Interviewer: The site on this bacterial PIN domain-containing protein puts exposed hydrophobic side chains beside acidic ones and bare backbone, so a binder must cover a greasy patch while satisfying its polar rim.

The target is: MTFSSCLTNQNNVIVLDASVIINLLATANASAILQALKSDLVVTGNVVREIDQGLANGRPESKHLAELIDARVLRMEELAGPSLEHFFDMVSGHTSDSLGDGEAATLAFAYSNGFCAAIDEKKATRIAGERFEAMKLVTTIDILAYKPVQALLGHEVLGNATLQALQVARMQVRPHQFDWVAQLIGADNLAECASLKKLARRRIESLGTTIPTSSVDTRRLPS

The starting design, a 90-residue minibinder, is: MSDEKLDKFYEKVVRYLEKKFKKLIKKGDEDVEEVIEKIFAEFAKIFFQAFGLDPSDGLTPEQLEKYLYYKEKFEKYIEELLELMREVNN

Here is the predicted structure of the unmutated complex.
């Protein structure tokens, strides 16, 4: 499974969408994980404002994001010039093809500058592939699976961090990432993740009618 | 930015702000005048970004003339949209 060249090229800049930031904050390890990337990390002003709107709903992410920016773990950038035009191209279309402001801003800024984008939402990934040839994309799971991050956290901490992102932030998992996640968090924890029930059911159906009973973790993340 | 490019940009901004305007009105947390004020403030911010300025730099006389032209055009559009929305609600 290939997670992305974004993470293997130390000169890349990575532009983070709101969902990626929220997922990483839910791990309680965001600063350490982001610093382990050894990349220049950007958040757009649109994403900052989107997360700030969550504060009115009692969500704590706005404060934690501000701390990451103040600590220079991330830098904030505003759209301008071509990135602003690309943004409005993406948000002014039909509802079925429109993106949220944060996703559109992240893609517009990354594309205009030749940077990577960190995006979890499947619709945004599809639209990026249709609009922007050769754009480099990563997900939160790609970041968690990056070997320096795994080495930093170790299996137990990484497993707990991933589970928190799944349960608290409802982190999305792509079909090709399912086995990695399932092996990391274990069967008991997998059953408790609402966002994974559909993927787990489809895998059960593809294996036939009977699942081996008491399926426990058969693999562990190397330390 | 050329006049033709600015016309196309304006049309995209209007579509974006119209969706936002309708969403805020439907939500009902603010009265119509408050929503209008937010939408016009956002319109101004977007056009200052398009000219490559922060608010402290100000506009050249040519930029100001272009901004006022689109601002008046947008104000007329929002007024027409409000009238249409009253007809639907009645």
């Amino acid at each position: 499974m290939t997670f992305s060249s974004c993470l293997t090229n130390q000169n890349n800049v990575i532009v983070l969408d709101a969902s990626v930031i929220i997922n990483l904050l839910a791990t309680a390890n965001a600063s350490a994980i982001l610093q382990a990337l050894k990349s220049d990390l950007v958040v757009t002003g649109n994403v900052v404002r989107e997360i700030d709107q969550g504060l009115a709903n009692g969500r704590p992410e706005s404060k934690h994001l501000a701390e990451l920016i103040d600590a220079r773990v991330l830098r904030m950038e505003e759209l301008a010039g071509p990135s602003l035009e690309h943004f409005f191209d993406m948000v002014s279309g039909h509802t079925s093809d429109s993106l949220g402001d944060g996703e559109a801003a992240t893609l517009a800024f990354a594309y205009s500058n030749g940077f990577c984008a960190a995006i979890d939402e499947k619709k945004a990934t599809r639209i990026a592939g249709e609009r922007f040839e050769a754009m480099k994309l990563v997900t939160t799971i790609d970041i968690l699976a990056y070997k320096p991050v795994q080495a930093l956290l170790g299996h137990e901490v990484l497993g707990n961090a991933t589970l928190q992102a799944l349960q608290v932030a409802r982190m999305q998992v792509r079909p090709h990432q399912f086995d990695w996640v399932a092996q990391l968090i274990g069967a008991d924890n997998l059953a408790e993740c609402a966002s994974l029930k559909k993927l787990a059911r489809r895998r059960i159906e593809s294996l036939g009618t009977t699942i081996p009973t008491s399926s426990v973790d058969t693999r562990r993340l190397p330390s | 930015m050329s006049d033709e490019k600015l016309d196309k940009f304006y049309e995209k901004v209007v579509r974006y702000l119209e969706k936002k305007f309708k969403k805020l009105i439907k939500k009902g947390d603010e009265d119509v005048e408050e929503v209008i004020e937010k939408i016009f403030a956002e319109f101004a911010k977007i056009f200052f970004q398009a000219f490559g300025l922060d608010p402290s730099d100000g506009l050249t006389p040519e930029q100001l003339e272009k901004y006022l032209y689109y601002k008046e055009k947008f104000e007329k559009y929002i007024e027409e949209l409000l009238e249409l929305m009253r007809e639907v609600n009645n």

Designer: Every structure and binding outcome here is computed, not measured.

Interviewer: The first trial makes K19→S and Q49→N in the binder. K19, on its first helix, hydrogen-bonds to the backbone of target V91 and G93; Q49, on its second, to that of L79. Is the variant worse at binding?

Designer: Yes, predicted to be far worse, with no reliable pose. Both shorter side chains may fall short of the target backbone.

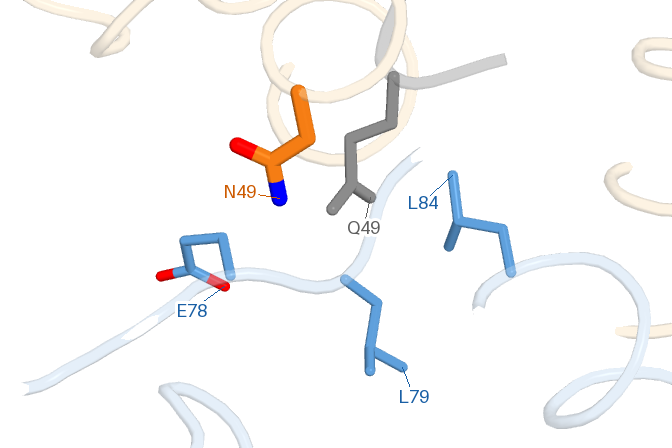
Q49→N near target E78, L79 and L84, with the old side chain gray, the new orange and the target's residues blue. The close-ups each come from a single predicted structure, whose polar contacts are dashed; a bond that most other predictions lack is treated as absent in the text.

Interviewer: Next come K12→L, R15→Q and Y16→F, on the first helix. K12 forms a salt bridge with target D89, R15 grazes S92, and Y16 lies against F88 and V91 while hydrogen-bonding to D101. Would these compromise the hold?

Designer: Yes, severely in the prediction, and the binder's placement becomes uncertain. Losing lysine's charge or tyrosine's hydroxyl could each be responsible.

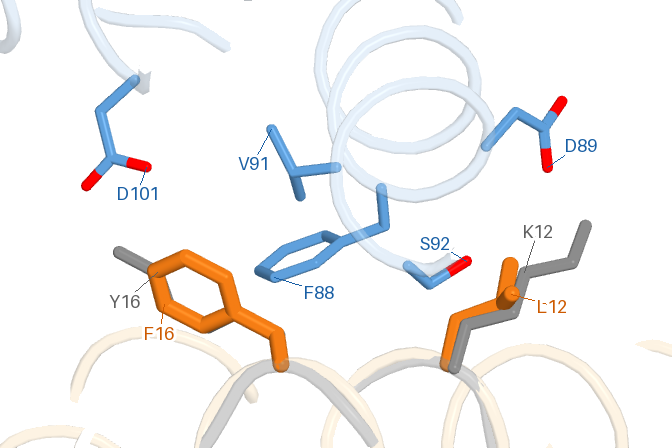
Y16→F and K12→L overlaid on the earlier pose, near target F88, D89 and D101.

Interviewer: Take V13→A with Q49→H. V13 touches target F88, and Q49 bonds to the L79 backbone. How should this variant rank?

Designer: Far below the starting design in predicted binding, without a dependable pose. Alanine may leave a gap beside F88, or histidine may miss the backbone bond.

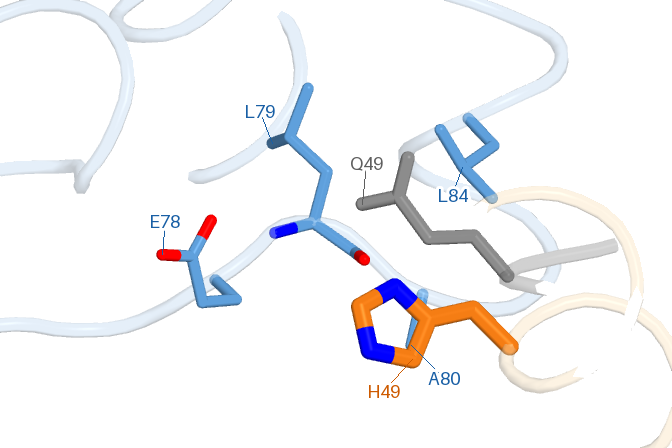
Q49→H near target E78, L79, A80 and L84.

Interviewer: How does R15→I alone change binding, given that the arginine only brushes target S92?

Designer: It boosts predicted binding and enters the working design. Isoleucine settles against S92, and binder M1 gains contact with target E85. A compact, branched side chain probably fits this edge better than a long, mobile one.

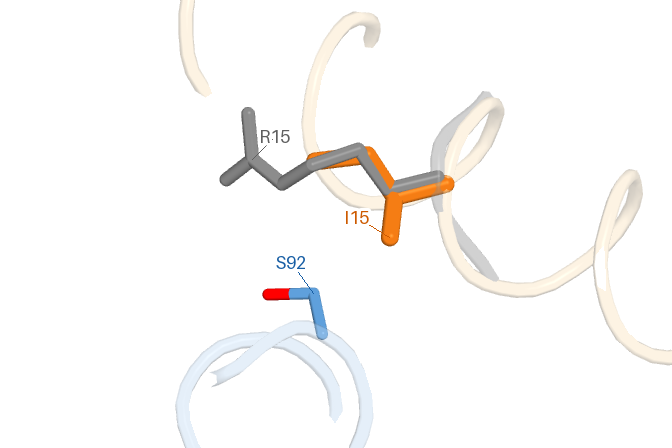
R15→I beside target S92.

Interviewer: Now K5→R, K19→R and Q49→R. K5 pairs with target E85, K19 bonds to the V91 and G93 backbone, and Q49 contacts L79 and L84. Does the target get a stronger partner?

Designer: Yes, a stronger one is predicted, and all are kept. R5 retains the E85 salt bridge, and R19 the V91 bond. Binder R49 lies against target E78 and A80, forms a salt bridge with E78, and bonds backbone to backbone with G81. It sits near the target's own R49, though binder K45 no longer does. The new charge pair may help, but no substitution is isolated.

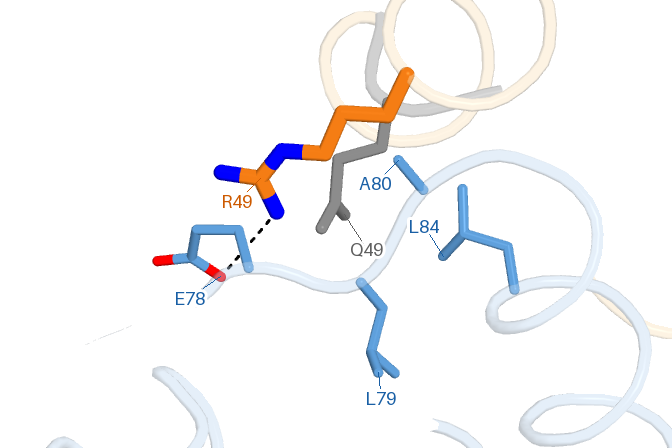
Q49→R near target E78, L79, A80 and L84.

Interviewer: Is K12→N favourable or unfavourable? The lysine rests on target F88 and S92 and pairs with D89.

Designer: Strongly unfavourable, as modelled. Asparagine still touches F88 and hydrogen-bonds to S92, but the salt bridge goes. The pose shifts, costing binder M1 its E85 contact and binder R49 its G81 bond. That suggests the charge pair helps position the helix.

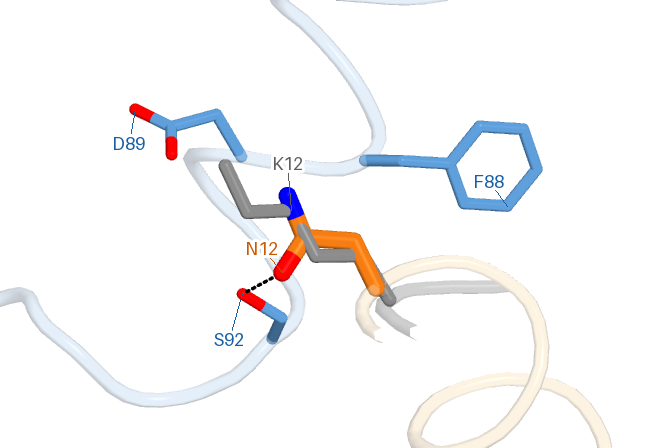
K12→N near target F88, D89 and S92.

Interviewer: L17→F is on the first helix and G58→K in a loop, and neither old residue steadily touches the target. Is this variant worse than the working design?

Designer: No, it is predicted to be better, and both carry forward. Neither new residue makes steady contact either, so the contacts don't explain the gain.

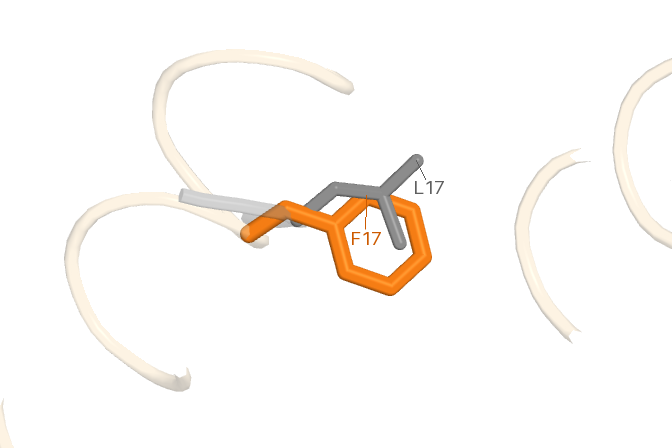
L17→F, with no target residue close enough to draw.

Interviewer: On this background, would K12→N loosen the hold? The lysine still meets target F88, D89 and S92.

Designer: Yes, the predicted hold weakens. Asparagine touches F88 and hydrogen-bonds to D89 and S92, but a neutral amide apparently cannot replace the charge pair.

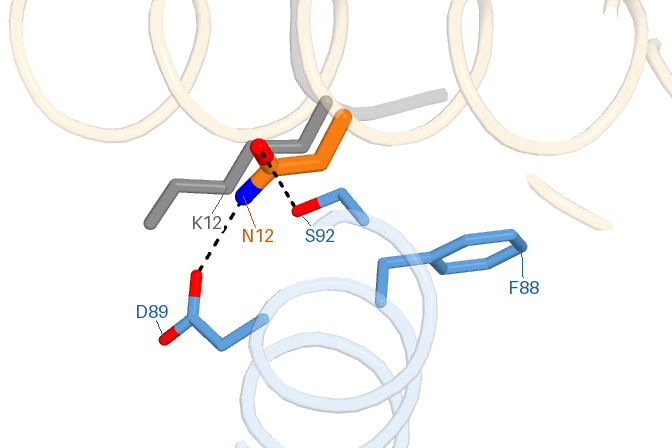
K12→N beside target F88, D89 and S92.

Interviewer: K12→I replaces that same partner of target D89, while A50→R changes a second-helix residue that skims L84. Where does the pair rank?

Designer: Far below the working design in predicted binding, with no trustworthy pose. Isoleucine cannot pair with D89, and arginine may crowd L84.

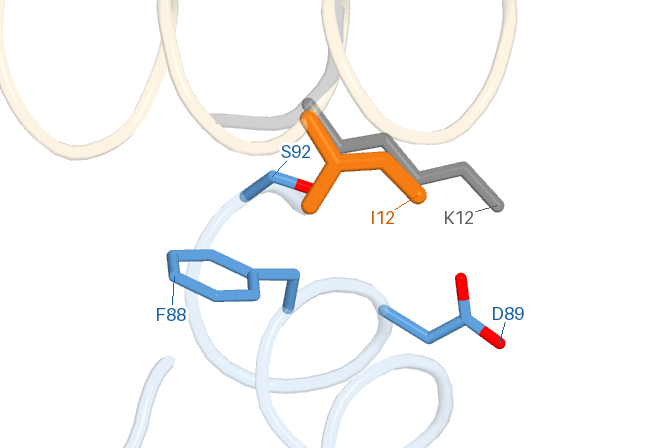
K12→I overlaid on the earlier pose, near target F88, D89 and S92.

Interviewer: What do F9→Y, K12→E and Y16→D do to binding? F9 covers target L84, E85 and F88; K12 pairs with D89; Y16 contacts F87, F88, V91 and D101.

Designer: They erode it sharply in the prediction, leaving the pose unresolved. The new acids would face D89 and D101, so repulsion is plausible. The effect of tyrosine at 9 can't be separated out.

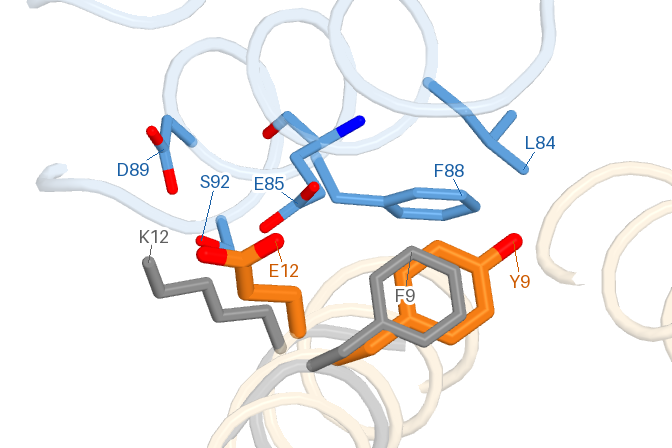
F9→Y and K12→E overlaid on the earlier pose, near target L84, F88 and D89.

Interviewer: Consider R5→L, K12→R and Y16→R. The old residues engage target E85, D89 and the patch from F88 to D101, respectively. Is this a stronger partner?

Designer: No, a much weaker one is predicted, with no convincing placement. Leucine cannot form the E85 salt bridge, and position 16 loses its aromatic ring. Arginine at 12 keeps the charge and may not be at fault.

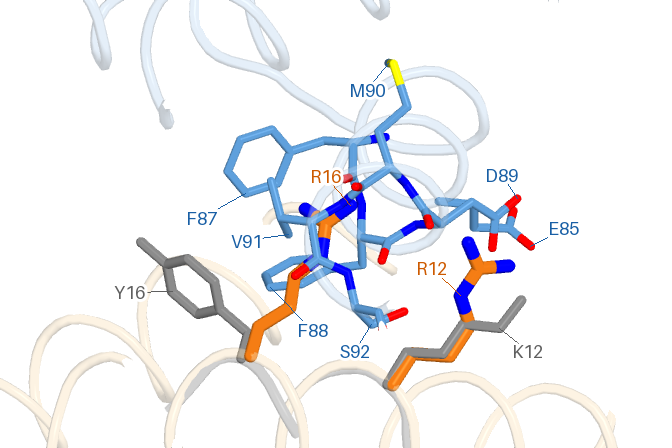
Y16→R and K12→R overlaid on the earlier pose, near target F88, D89 and V91.

Interviewer: Binder R5 pairs with target E85, and binder R49 engages E78, A80 and G81. Are R5→N and R49→Y favourable together?

Designer: They are predicted to be highly unfavourable. N5 has no steady contact, and Y49 merely rests on E78. Losing both salt bridges probably outweighs removing a positive charge from beside the target's R49.

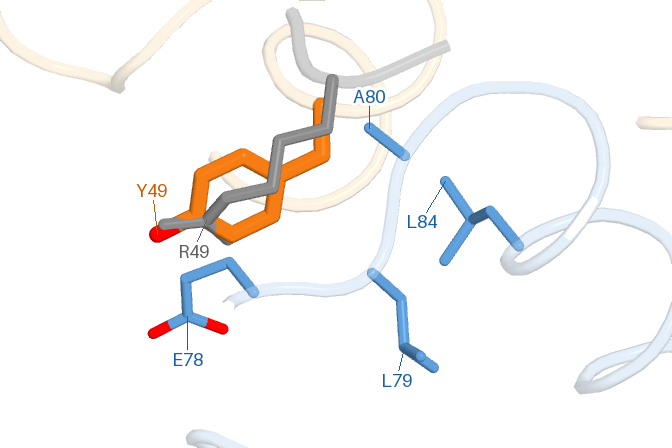
R49→Y near target E78, L79, A80 and L84.

Interviewer: Then R19→H, R49→V and A50→Y. Binder R19 bonds to the target backbone from V91 to G93, R49 pairs with E78, and A50 grazes L84. Is binding worse?

Designer: Yes, far worse as computed, and no pose is credible. Histidine and valine lack arginine's reach and dependable charge, and tyrosine may be too bulky at 50.

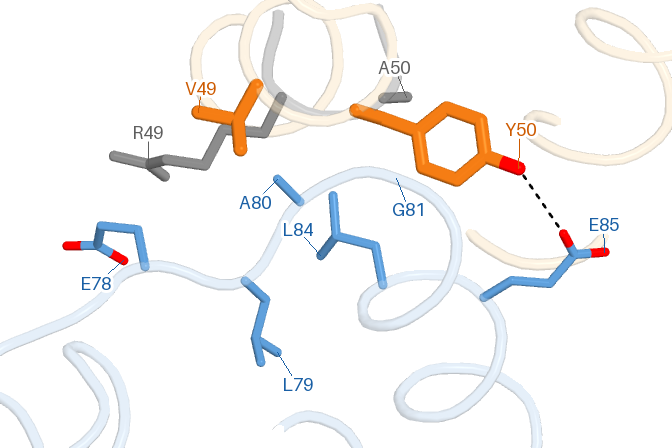
R49→V and A50→Y near target E78, G81, L84 and E85.

Interviewer: Would A50→V with P61→E compromise the hold? A50 is just in touch with target L84, while P61, on the third helix, has no steady contact.

Designer: Unlikely; the hold is predicted to tighten, and both join the working design. V50 lightly touches target G81, L84 and E85, while E61 makes no lasting contact. Valine may fill a small gap, or removing proline may steady the helix.

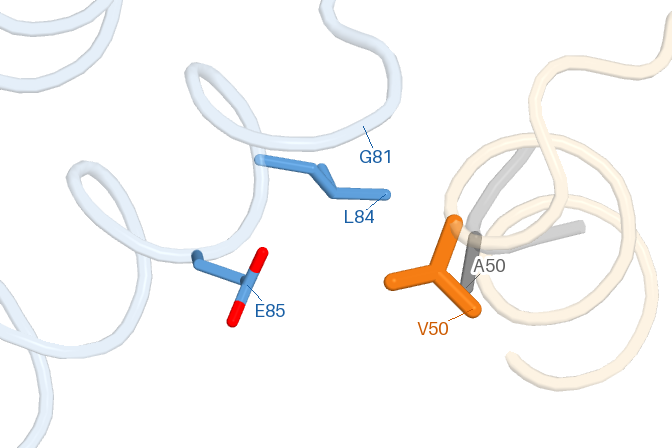
A50→V near target G81, L84 and E85.

Interviewer: With those in place, how does K12→N rank? The lysine's target contacts remain F88, D89 and S92.

Designer: Far below the working design, by prediction. The binder adopts a different pose, with asparagine against F88 and V91. Again, the D89 salt bridge seems to be what is missing.

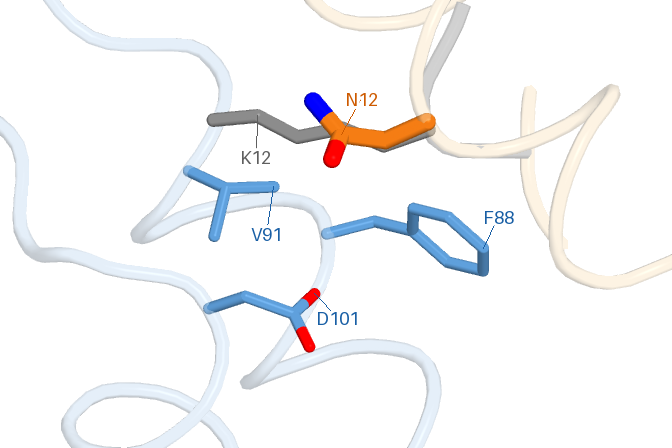
K12→N with the binders superposed, near target F88, V91 and D101.

Interviewer: And how does K12→N combined with V13→A change binding? Both old residues touch target F88, and K12 also meets D89 and S92.

Designer: It greatly erodes predicted binding, again in a different pose. N12 lies against F88 and V91, and A13 still touches F88. Since K12→N alone is already very costly, this says little about alanine.

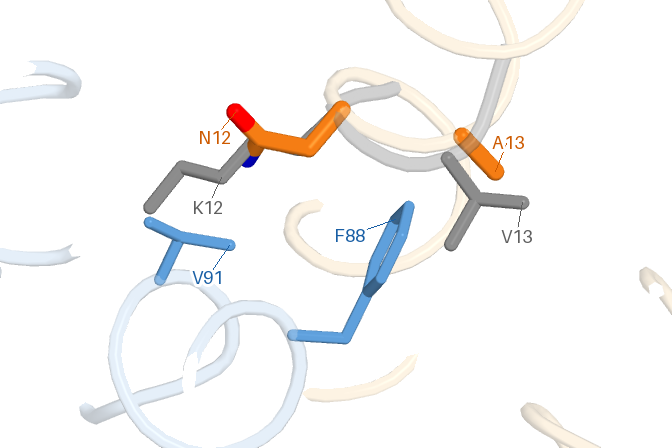
K12→N and V13→A with the binders superposed, near target F88 and V91.

Interviewer: Which design comes out best overall?

Designer: The one carrying K5→R, R15→I, L17→F, K19→R, Q49→R, A50→V, G58→K and P61→E. It is predicted to bind far better than the start, with a confidently modelled interface.

Its sequence is: MSDERLDKFYEKVVIYFERKFKKLIKKGDEDVEEVIEKIFAEFAKIFFRVFGLDPSDKLTEEQLEKYLYYKEKFEKYIEELLELMREVNN

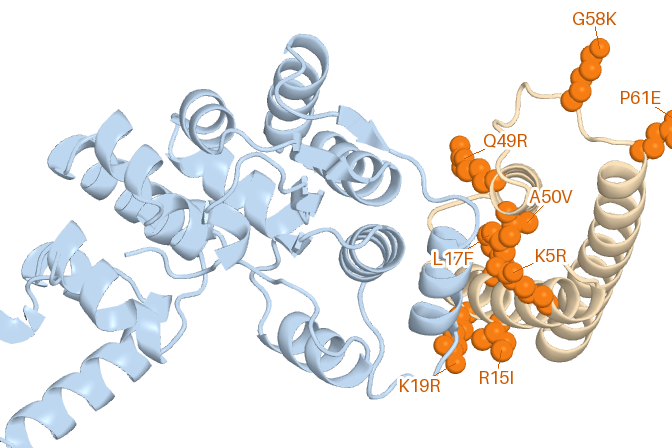
The whole final complex, with the target pale blue, the binder pale orange and side chains that differ from the start as orange spheres.

Interviewer: So what does this target want from a binder?

Designer: The predictions favour a hydrophobic centre, with binder F9, V13, Y16 and I46 gathered on target F88 and Y16 also hydrogen-bonding to D101. Around it they favour long, positive side chains: binder R5 for target E85, K12 for D89, R49 for E78, and R19 for the V91 and G93 backbone. At the edges, isoleucine suits position 15, and valine is accommodated at 50.

They argue against dropping the charge at 12, placing acids opposite the target's acids, shortening 19 or 49, and putting bulky residues at 50. The preferences for K12 and I15 rest on single substitutions; the others come from modelled contacts and combined changes, so they are less certain.